# Fitting a minibinder to a tryptophan-bearing strand surface

A tryptophan marks this site, sitting on a strand just before a proline-containing loop. Beside it lie isoleucines and valines, with charged residues around the rim. The target was a rhamnogalacturonan lyase domain-containing protein from Planctomycetota, and the binder was an 83-residue miniprotein.

Target sequence: MVITKRPTVIRIYGKVCEESDCKKPLKNSKAWLEKDNGLVIAWPELPSGKYEFIVPAGKYRLCAQKGGEYGPHREPLEEFKQDTEKDICLEKGISM

Starting binder: QHSGRINRAVAILKSGTELEAYYRIGEGGEIQLLVWDDKTEEYKPFEFKNEKKSSKMTITLPLQGKTRKFLFDLDKKVLTEIN

Computed backbone of the complex, before any changes:
């Protein structure tokens, strides 16, 4: 039998930004976290382009998009052990 | 700086069982809530919005095999199950 430790609850936060200038937030964007087995949590509308999730420490894929202009973009699966600030820089998609 | 800190809370079921919870209040009243489910040994995530920006709100969560209604007191950091 393995005694399972309760994972630490952490904060993953940042901005959804345009790739050409990752200082410029993309208002009314969308962000979500995935695991290998599907969606974990989504925040479907980010008025300022700022996102924030609270999740147990673990491995997640950080994702974002904005309308048909940007995305969807999925970061590689990454282990998050502690509170993490990470901006998601979106590339413009195929011309819309 | 304590801005953006995770709020620790407790969810109190009708049975008297207390489940550890955490929440964050975001821009525009968005709330992300995690409740520890001691039967599955995992946090269950929930998202909703405090449209009225009240200190108390009624929410409905699927938790431990049942749809449960809670009074969520954001100031006291307690979710109390109600009928």
């Amino acid at each position: 039998m393995v005694i399972t430790k309760r994972p630490t609850v952490i904060r993953i936060y940042g901005k959804v930004c345009e790739e050409s200038d990752c200082k410029k937030p993309l208002k009314n964007s969308k962000a979500w976290l995935e695991k290998d087995n599907g969606l974990v949590i989504a925040w479907p509308e980010l008025p300022s382009g700022k996102y924030e999730f609270i999740v147990p420490a673990g491995k997640y894929r950080l994702c974002a998009q904005k309308g048909g202009e940007y995305g969807p973009h999925r970061e590689p699966l990454e282990e998050f052990k502690q509170d993490t600030e990470k901006d998601i820089c979106l590339e413009k998609g195929i011309s819309m | 700086q304590h801005s953006g800190r995770i709020n620790r809370a407790v969810a109190i079921l009708k049975s008297g069982t207390e489940l550890e919870a955490y929440y964050r209040i975001g821009e525009g009243g968005e709330i992300q809530l995690l409740v520890w489910d001691d039967k599955t040994e995992e946090y269950k995530p929930f998202e909703f919005k405090n449209e009225k920006k009240s200190s108390k709100m009624t929410i409905t969560l699927p938790l431990q095999g049942k749809t449960r209604k809670f009074l969520f007191d954001l100031d006291k950091k307690v979710l109390t199950e109600i009928n």

All structures and binding effects described here were computed, not observed in experiments.

In the starting model, the binder laid its second, third and fourth strands across the site. Its Ile6, Gln32 and Leu34 met target Ile54, while its Glu20 and Arg24 formed salt bridges with target Arg6 and Glu52. Every mutation below was made in the binder, on the best design so far.

## 1. Thr40Ile and Tyr43Trp

Thr40Ile with Tyr43Trp lowered predicted affinity sharply, and the starting design stayed. Binder Thr40, in a loop, had no stable contact, while Tyr43, on the fourth strand, lay against target Arg6, Val9 and Pro56. The variant could not be placed reliably, so contacts could not show which mutation was responsible.

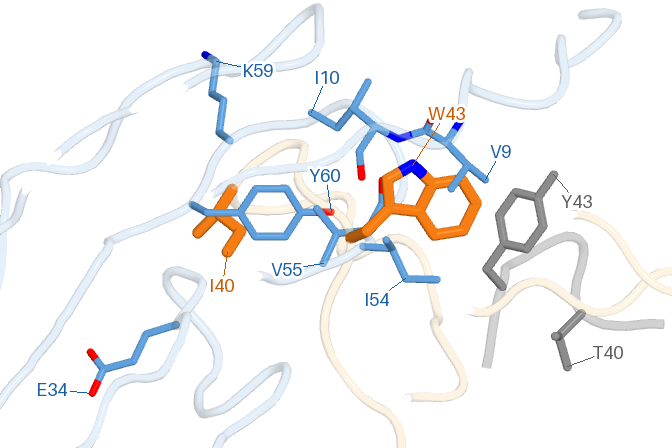
Tyr43Trp and Thr40Ile are overlaid on the earlier pose with target Val9, Ile54 and Val55, with old side chains gray, new ones orange and target residues blue. Dashes in these pictures mark polar contacts in a single prediction; the description keeps to bonds found in a majority of the models.

## 2. Tyr22His and Glu30Tyr

Tyr22His and Glu30Tyr made a far better predicted binder, and both were carried forward. On the second strand, His22 kept the tyrosine's contact with target Val9. On the third, Glu30 had leaned on target Trp43, whereas Tyr30 rested against target Pro44. Binder Glu47 lost its packing with target Ile41. Aromatic rings pair well with proline, which could explain the gain, although neither mutation was tested alone.

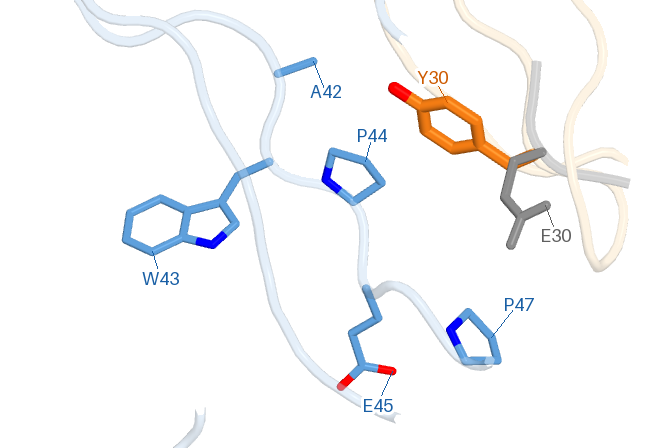
Glu30Tyr is shown beside target Trp43, Pro44 and Glu45.

## 3. Gln32Asn

Gln32Asn left predicted affinity about the same and was not kept. The shorter third-strand amide still hydrogen-bonded to the backbone of target Ile54, and it traded contact with target Phe53 for Ile41 and Trp43. Binder Ile6 and Arg24 lost some contacts, but either amide length seemed to serve.

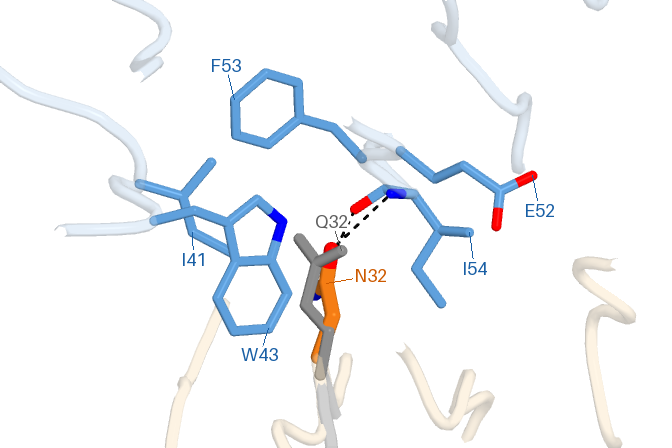
Gln32Asn is shown among target Ile41, Trp43, Phe53 and Ile54.

## 4. Tyr43His and Glu47Ile

With Tyr43His and Glu47Ile, predicted affinity hardly moved, and neither was retained. Binder His43 kept target Arg6, Val9 and Pro56 but lost Pro7. On the same strand, Glu47 had only grazed target Ala42 and Trp43, while Ile47 settled against target Ile41 and Trp43. A loss and a gain may have cancelled, or both may have mattered little.

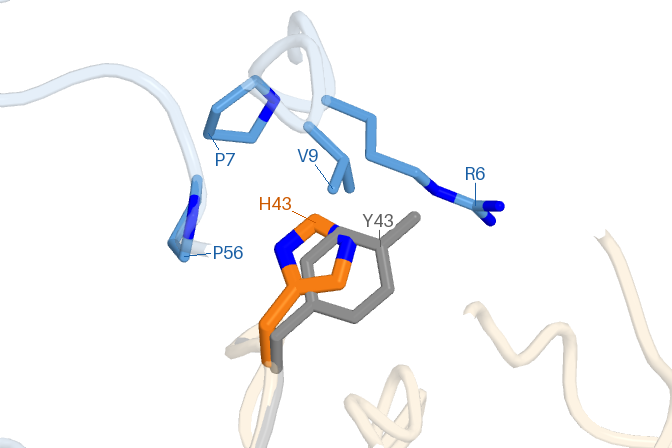
Tyr43His is shown with target Arg6, Pro7, Val9 and Pro56.

## 5. Glu47Asp

Glu47Asp made no appreciable difference to predicted affinity and was dropped. Like the glutamate, the aspartate only brushed target Trp43. Shortening an acid so loosely engaged presumably cost little, and a new backbone hydrogen bond from binder Gly4 to target Glu52 brought no evident benefit.

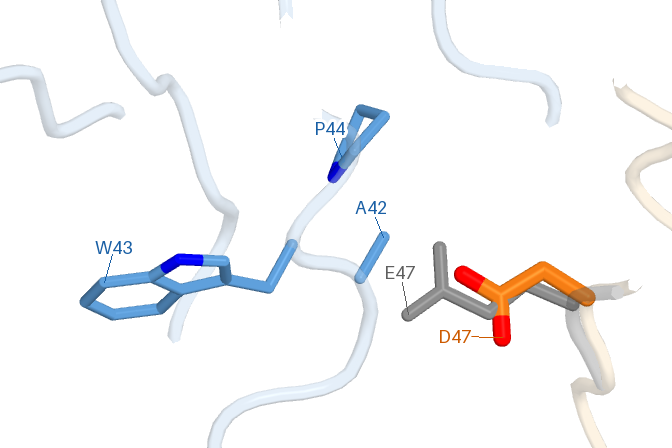
Glu47Asp is shown near target Ala42, Trp43 and Pro44.

## 6. Tyr30Ile and Gln32Glu

The variant carrying Tyr30Ile and Gln32Glu was expected to be a much weaker binder and was discarded. Binder Ile30 gave up target Pro44 and found no lasting partner. Glu32 kept the hydrogen bond to the target Ile54 backbone and exchanged Phe53 for Trp43, but brought a charge onto a largely nonpolar surface. Either the lost ring or the added charge could have been costly.

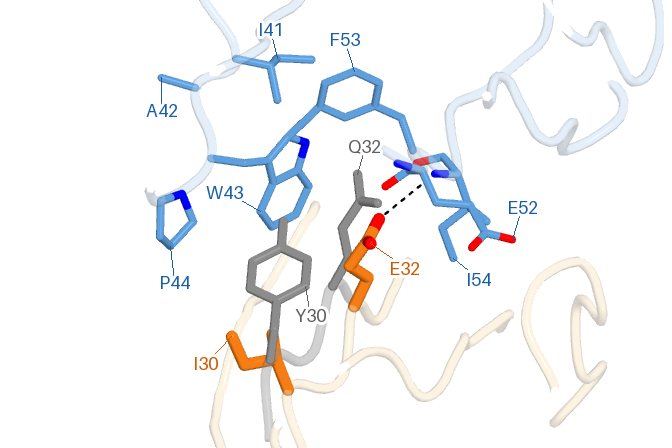
Gln32Glu and Tyr30Ile are shown with target Trp43, Pro44, Phe53 and Ile54.

## 7. Gly4Leu and Leu34Val

Predicted affinity decreased with Gly4Leu and Leu34Val, so neither was kept. In the binder's N-terminal loop, Leu4 lost the glycine's backbone hydrogen bond to target Arg11, and binder Arg5 came up against that like-charged residue. On the third strand, Leu34 had spanned target Val9, Ile54 and Val55, but Val34 reached only Val9. The valine probably underfilled this hydrophobic patch, though the loop may have contributed too.

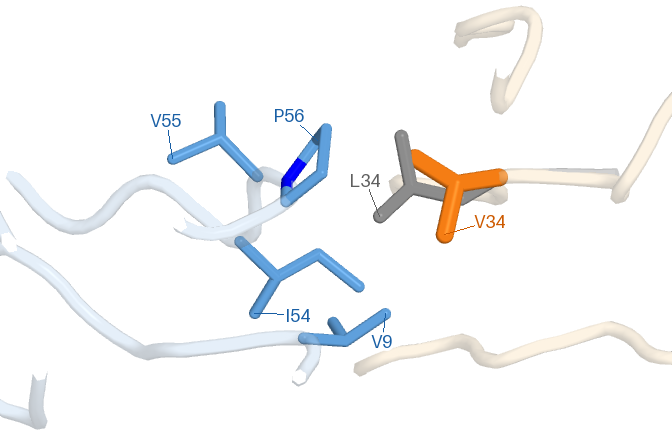
Leu34Val is shown facing target Val9, Ile54, Val55 and Pro56.

## 8. Gly4Ser and Glu27Ala

Gly4Ser and Glu27Ala gave essentially unchanged predicted affinity and were not adopted. Binder Ser4 lost the backbone hydrogen bond to target Arg11, and Ala27, on the second strand, lost the glutamate's bond to target Ser48. Such peripheral bonds compete with water and may have been worth little. That made Leu34Val the likelier cause of the previous decrease.

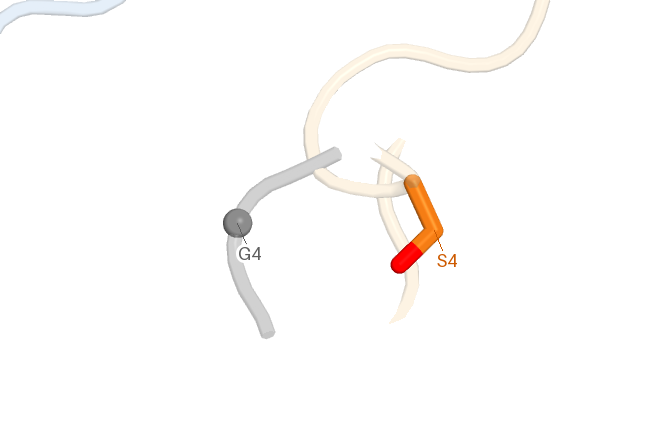
Gly4Ser is shown with the old binder overlaid on the new pose and no target residue near enough to draw.

## 9. Arg24Ile

Arg24Ile increased predicted affinity and became part of the best design so far. On the second strand, the arginine had formed a salt bridge with target Glu52 and a hydrogen bond to its backbone. Isoleucine surrendered both but still lay against target Glu52 and Ile54. Since this mutation came alone, the gain was its own. A compact, strand-favoring side chain perhaps covered this surface more cheaply than a flexible, charged one that had to shed water.

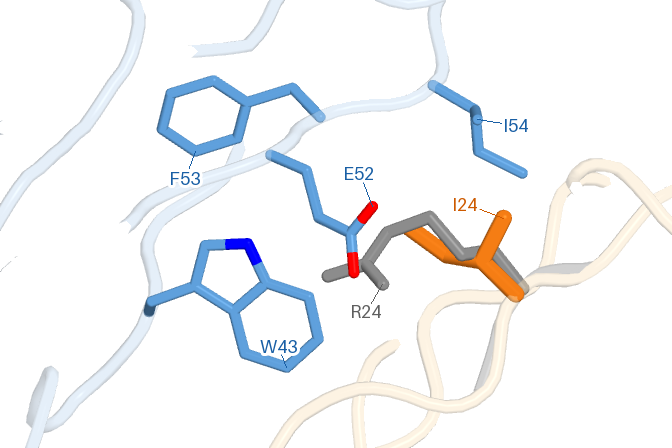
Arg24Ile is shown with target Trp43, Glu52, Phe53 and Ile54.

## 10. Tyr30Trp and Leu34Phe

Tyr30Trp with Leu34Phe produced a far poorer predicted binder, which was set aside. In the current model, binder Tyr30 had contacted target Trp43 and hydrogen-bonded to Glu45, while Leu34 covered target Val9, Ile54 and Val55. No dependable pose emerged with the larger side chains. Crowding was plausible, but could not be traced to either position.

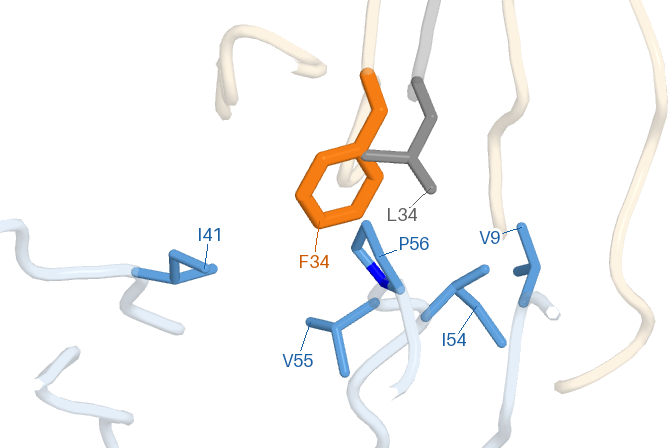
Leu34Phe is shown with target Val9, Ile41, Ile54, Val55 and Pro56.

## 11. Arg5Asn and Gly26His

After Arg5Asn and Gly26His, predicted affinity was lower, and both were rejected. Binder Arg5 had formed a salt bridge with target Glu52 despite lying against target Arg11, whereas Asn5 held no stable contact. Second-strand Gly26 had merely skimmed target Glu52, but His26 hydrogen-bonded to its backbone and reached target Trp43. Binder His2 and Ile24 also gained contacts. The lost salt bridge, or strain from replacing a glycine, may have outweighed these additions.

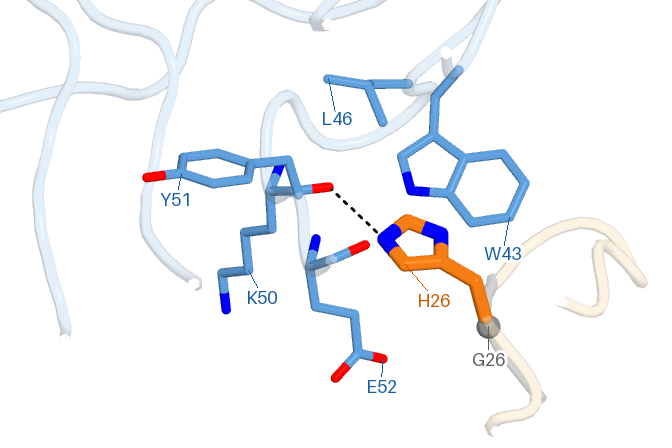
Gly26His is shown near target Trp43, Lys50 and Glu52.

## 12. Gln32Asn and Tyr43Trp

Together, Gln32Asn and Tyr43Trp were expected to give a stronger binder, and both were carried forward. Binder Asn32 released target Phe53 but kept Ile41, Trp43 and the hydrogen bond to the Ile54 backbone. The binder's new Trp43 retained target Arg6, Val9 and Pro56, and added both packing and a hydrogen bond to the backbone at Pro7. Binder Leu34 also reached target Pro56.

Gln32Asn alone had been neutral on an earlier design, which pointed to the broad indole and its NH donor without proving their role. The loss in variant 1 may therefore have reflected Thr40Ile or the different surrounding sequence.

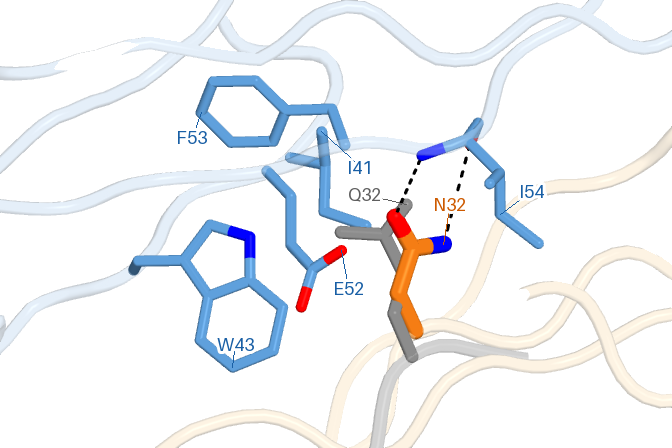
Gln32Asn is shown with target Ile41, Trp43, Phe53 and Ile54.

## 13. Tyr30Val and Glu41Asp

Tyr30Val and Glu41Asp reduced predicted affinity and were not kept. Binder Tyr30 had rested on target Trp43 and Pro44, whereas valine scarcely reached Pro44. Neither acid at binder position 41, on the fourth strand, engaged the target. Binder Asn32 and Glu47 also lost target Ile41, and Leu34 lost target Pro56. As with Ile30, a short branched side chain seemed unable to replace the tyrosine.

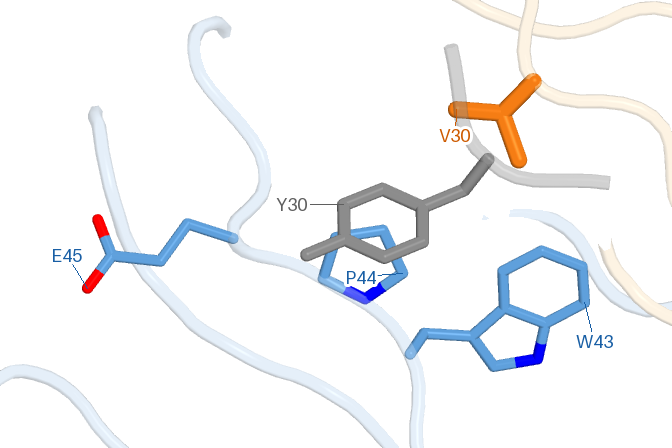
Tyr30Val is shown beside target Trp43, Pro44 and Glu45.

## 14. Gln1His and Leu34Tyr

Gln1His plus Leu34Tyr yielded a poorer predicted binder, leaving the best design so far in place. The binder's terminal glutamine had only fleeting contact with target Asp83, and histidine had no stable partner. Binder Tyr34 kept target Ile54, Val55 and Pro56 but lost Val9, making it the more likely cause.

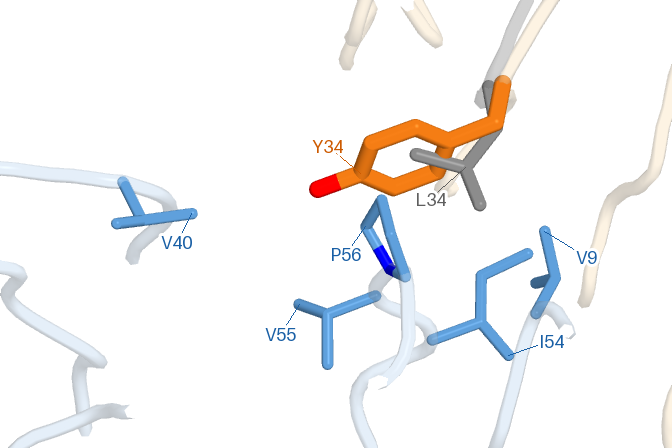
Leu34Tyr is shown with target Val9, Val40, Ile54, Val55 and Pro56.

## 15. His22Val and Trp43Ile

Predicted affinity fell steeply with His22Val and Trp43Ile, and both were discarded. Binder His22 had only lightly touched target Val9 and Ile54, while binder Trp43 had covered target Arg6, Pro7, Val9 and Pro56. The variant's pose was uncertain. Losing the indole was an obvious suspect, but the change at position 22 could not be excluded.

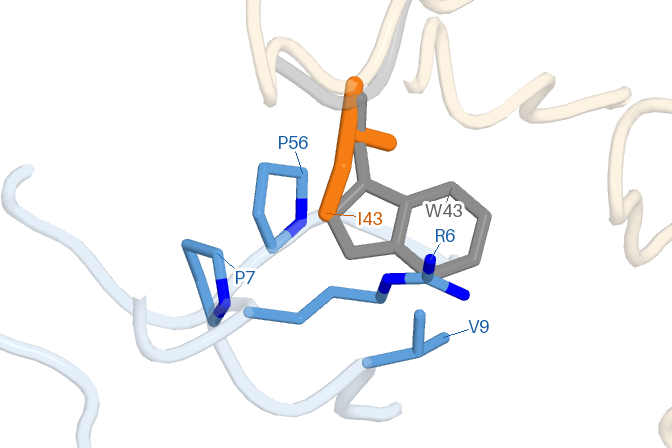
Trp43Ile is overlaid on the earlier pose with target Arg6, Pro7, Val9 and Pro56.

## 16. His22Ile and Ile24Tyr

His22Ile with Ile24Tyr was expected to bind much more weakly and was not retained. Binder Ile22 just brushed target Val9. Tyr24 gained a hydrogen bond to target Glu52 and kept Ile54, but lost the isoleucine's contact with target Phe53. Binder Leu34 also lost target Pro56. These modest shifts did not explain so large a drop. The tyrosine may have been too bulky, or His22 more important than its contacts suggested.

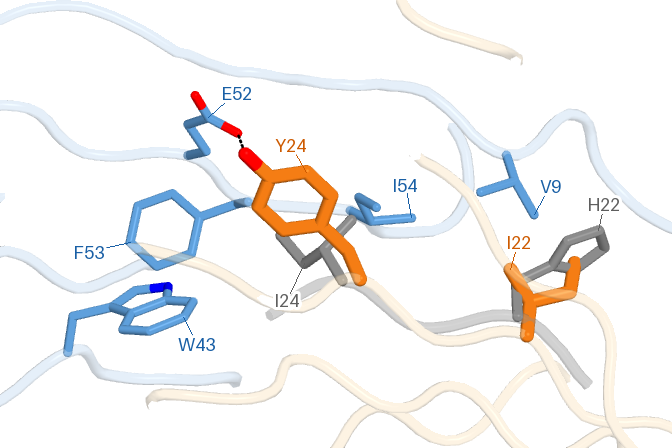
Ile24Tyr and His22Ile are shown with target Val9, Glu52, Phe53 and Ile54.

## 17. Leu34Tyr

On its own, Leu34Tyr decreased predicted affinity and was rejected. The tyrosine again lost target Val9 while keeping Ile54, Val55 and Pro56. Binder Asn32 and Glu47 lost target Ile41, although Ile6 gained target Ile10 and Arg11. This mutation was thus enough to account for the decline in variant 14, probably because a rigid ring fitted the patch less well than leucine.

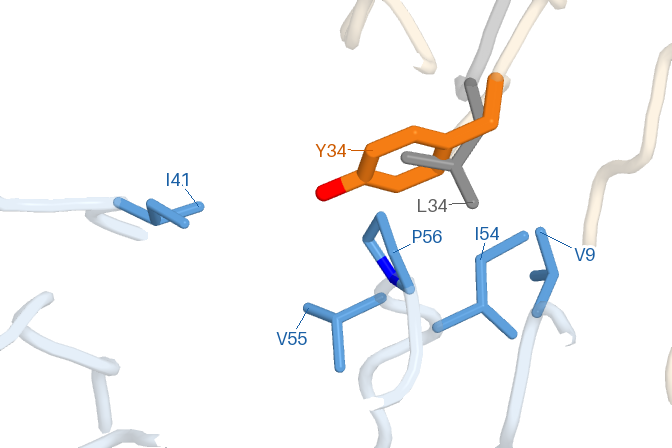
Leu34Tyr is shown with target Val9, Ile41, Ile54, Val55 and Pro56.

## What the target favored

The best design overall was variant 12, which carried Tyr22His, Arg24Ile, Glu30Tyr, Gln32Asn and Tyr43Trp. Its predicted affinity was far higher than that of the starting design, and its interface was modelled with confidence.

Final binder: QHSGRINRAVAILKSGTELEAHYIIGEGGYINLLVWDDKTEEWKPFEFKNEKKSSKMTITLPLQGKTRKFLFDLDKKVLTEIN

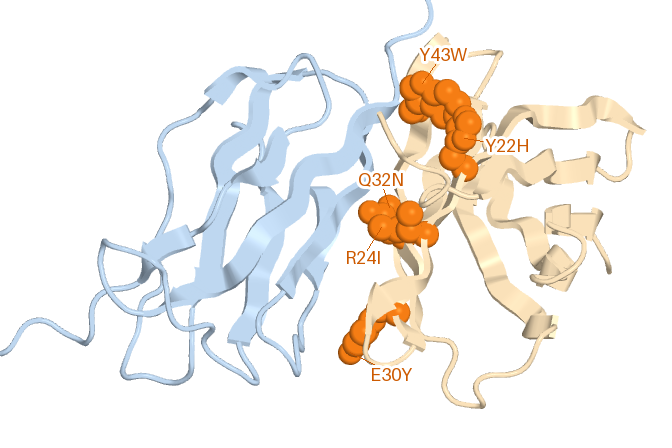
The whole final complex is shown with the target pale blue, the binder pale orange and side chains that differ from the start as orange spheres.

The predictions favored compact hydrophobic side chains around target Ile54: isoleucine at binder position 24, and leucine at 34, reaching across to target Val9. They favored a neutral amide at binder position 32, hydrogen-bonded to the target Ile54 backbone. Rings were preferred on the flanks, with binder Tyr30 against target Trp43 and Pro44, and binder Trp43 against target Pro7 and Pro56. Support for these rings, and for keeping binder His22 and Arg5, came from paired mutations. Binder positions 27 and 47 appeared more tolerant.

The clearest thing to avoid was tyrosine at binder position 34. Less directly, the predictions disfavored valine or phenylalanine there, branched aliphatic residues at 22, 30 or 43, tryptophan at 30, tyrosine at 24 and an acid at 32. Extra polar contacts at the rim did not reliably raise predicted affinity, and a close fit to the nonpolar strand surface seemed to matter more.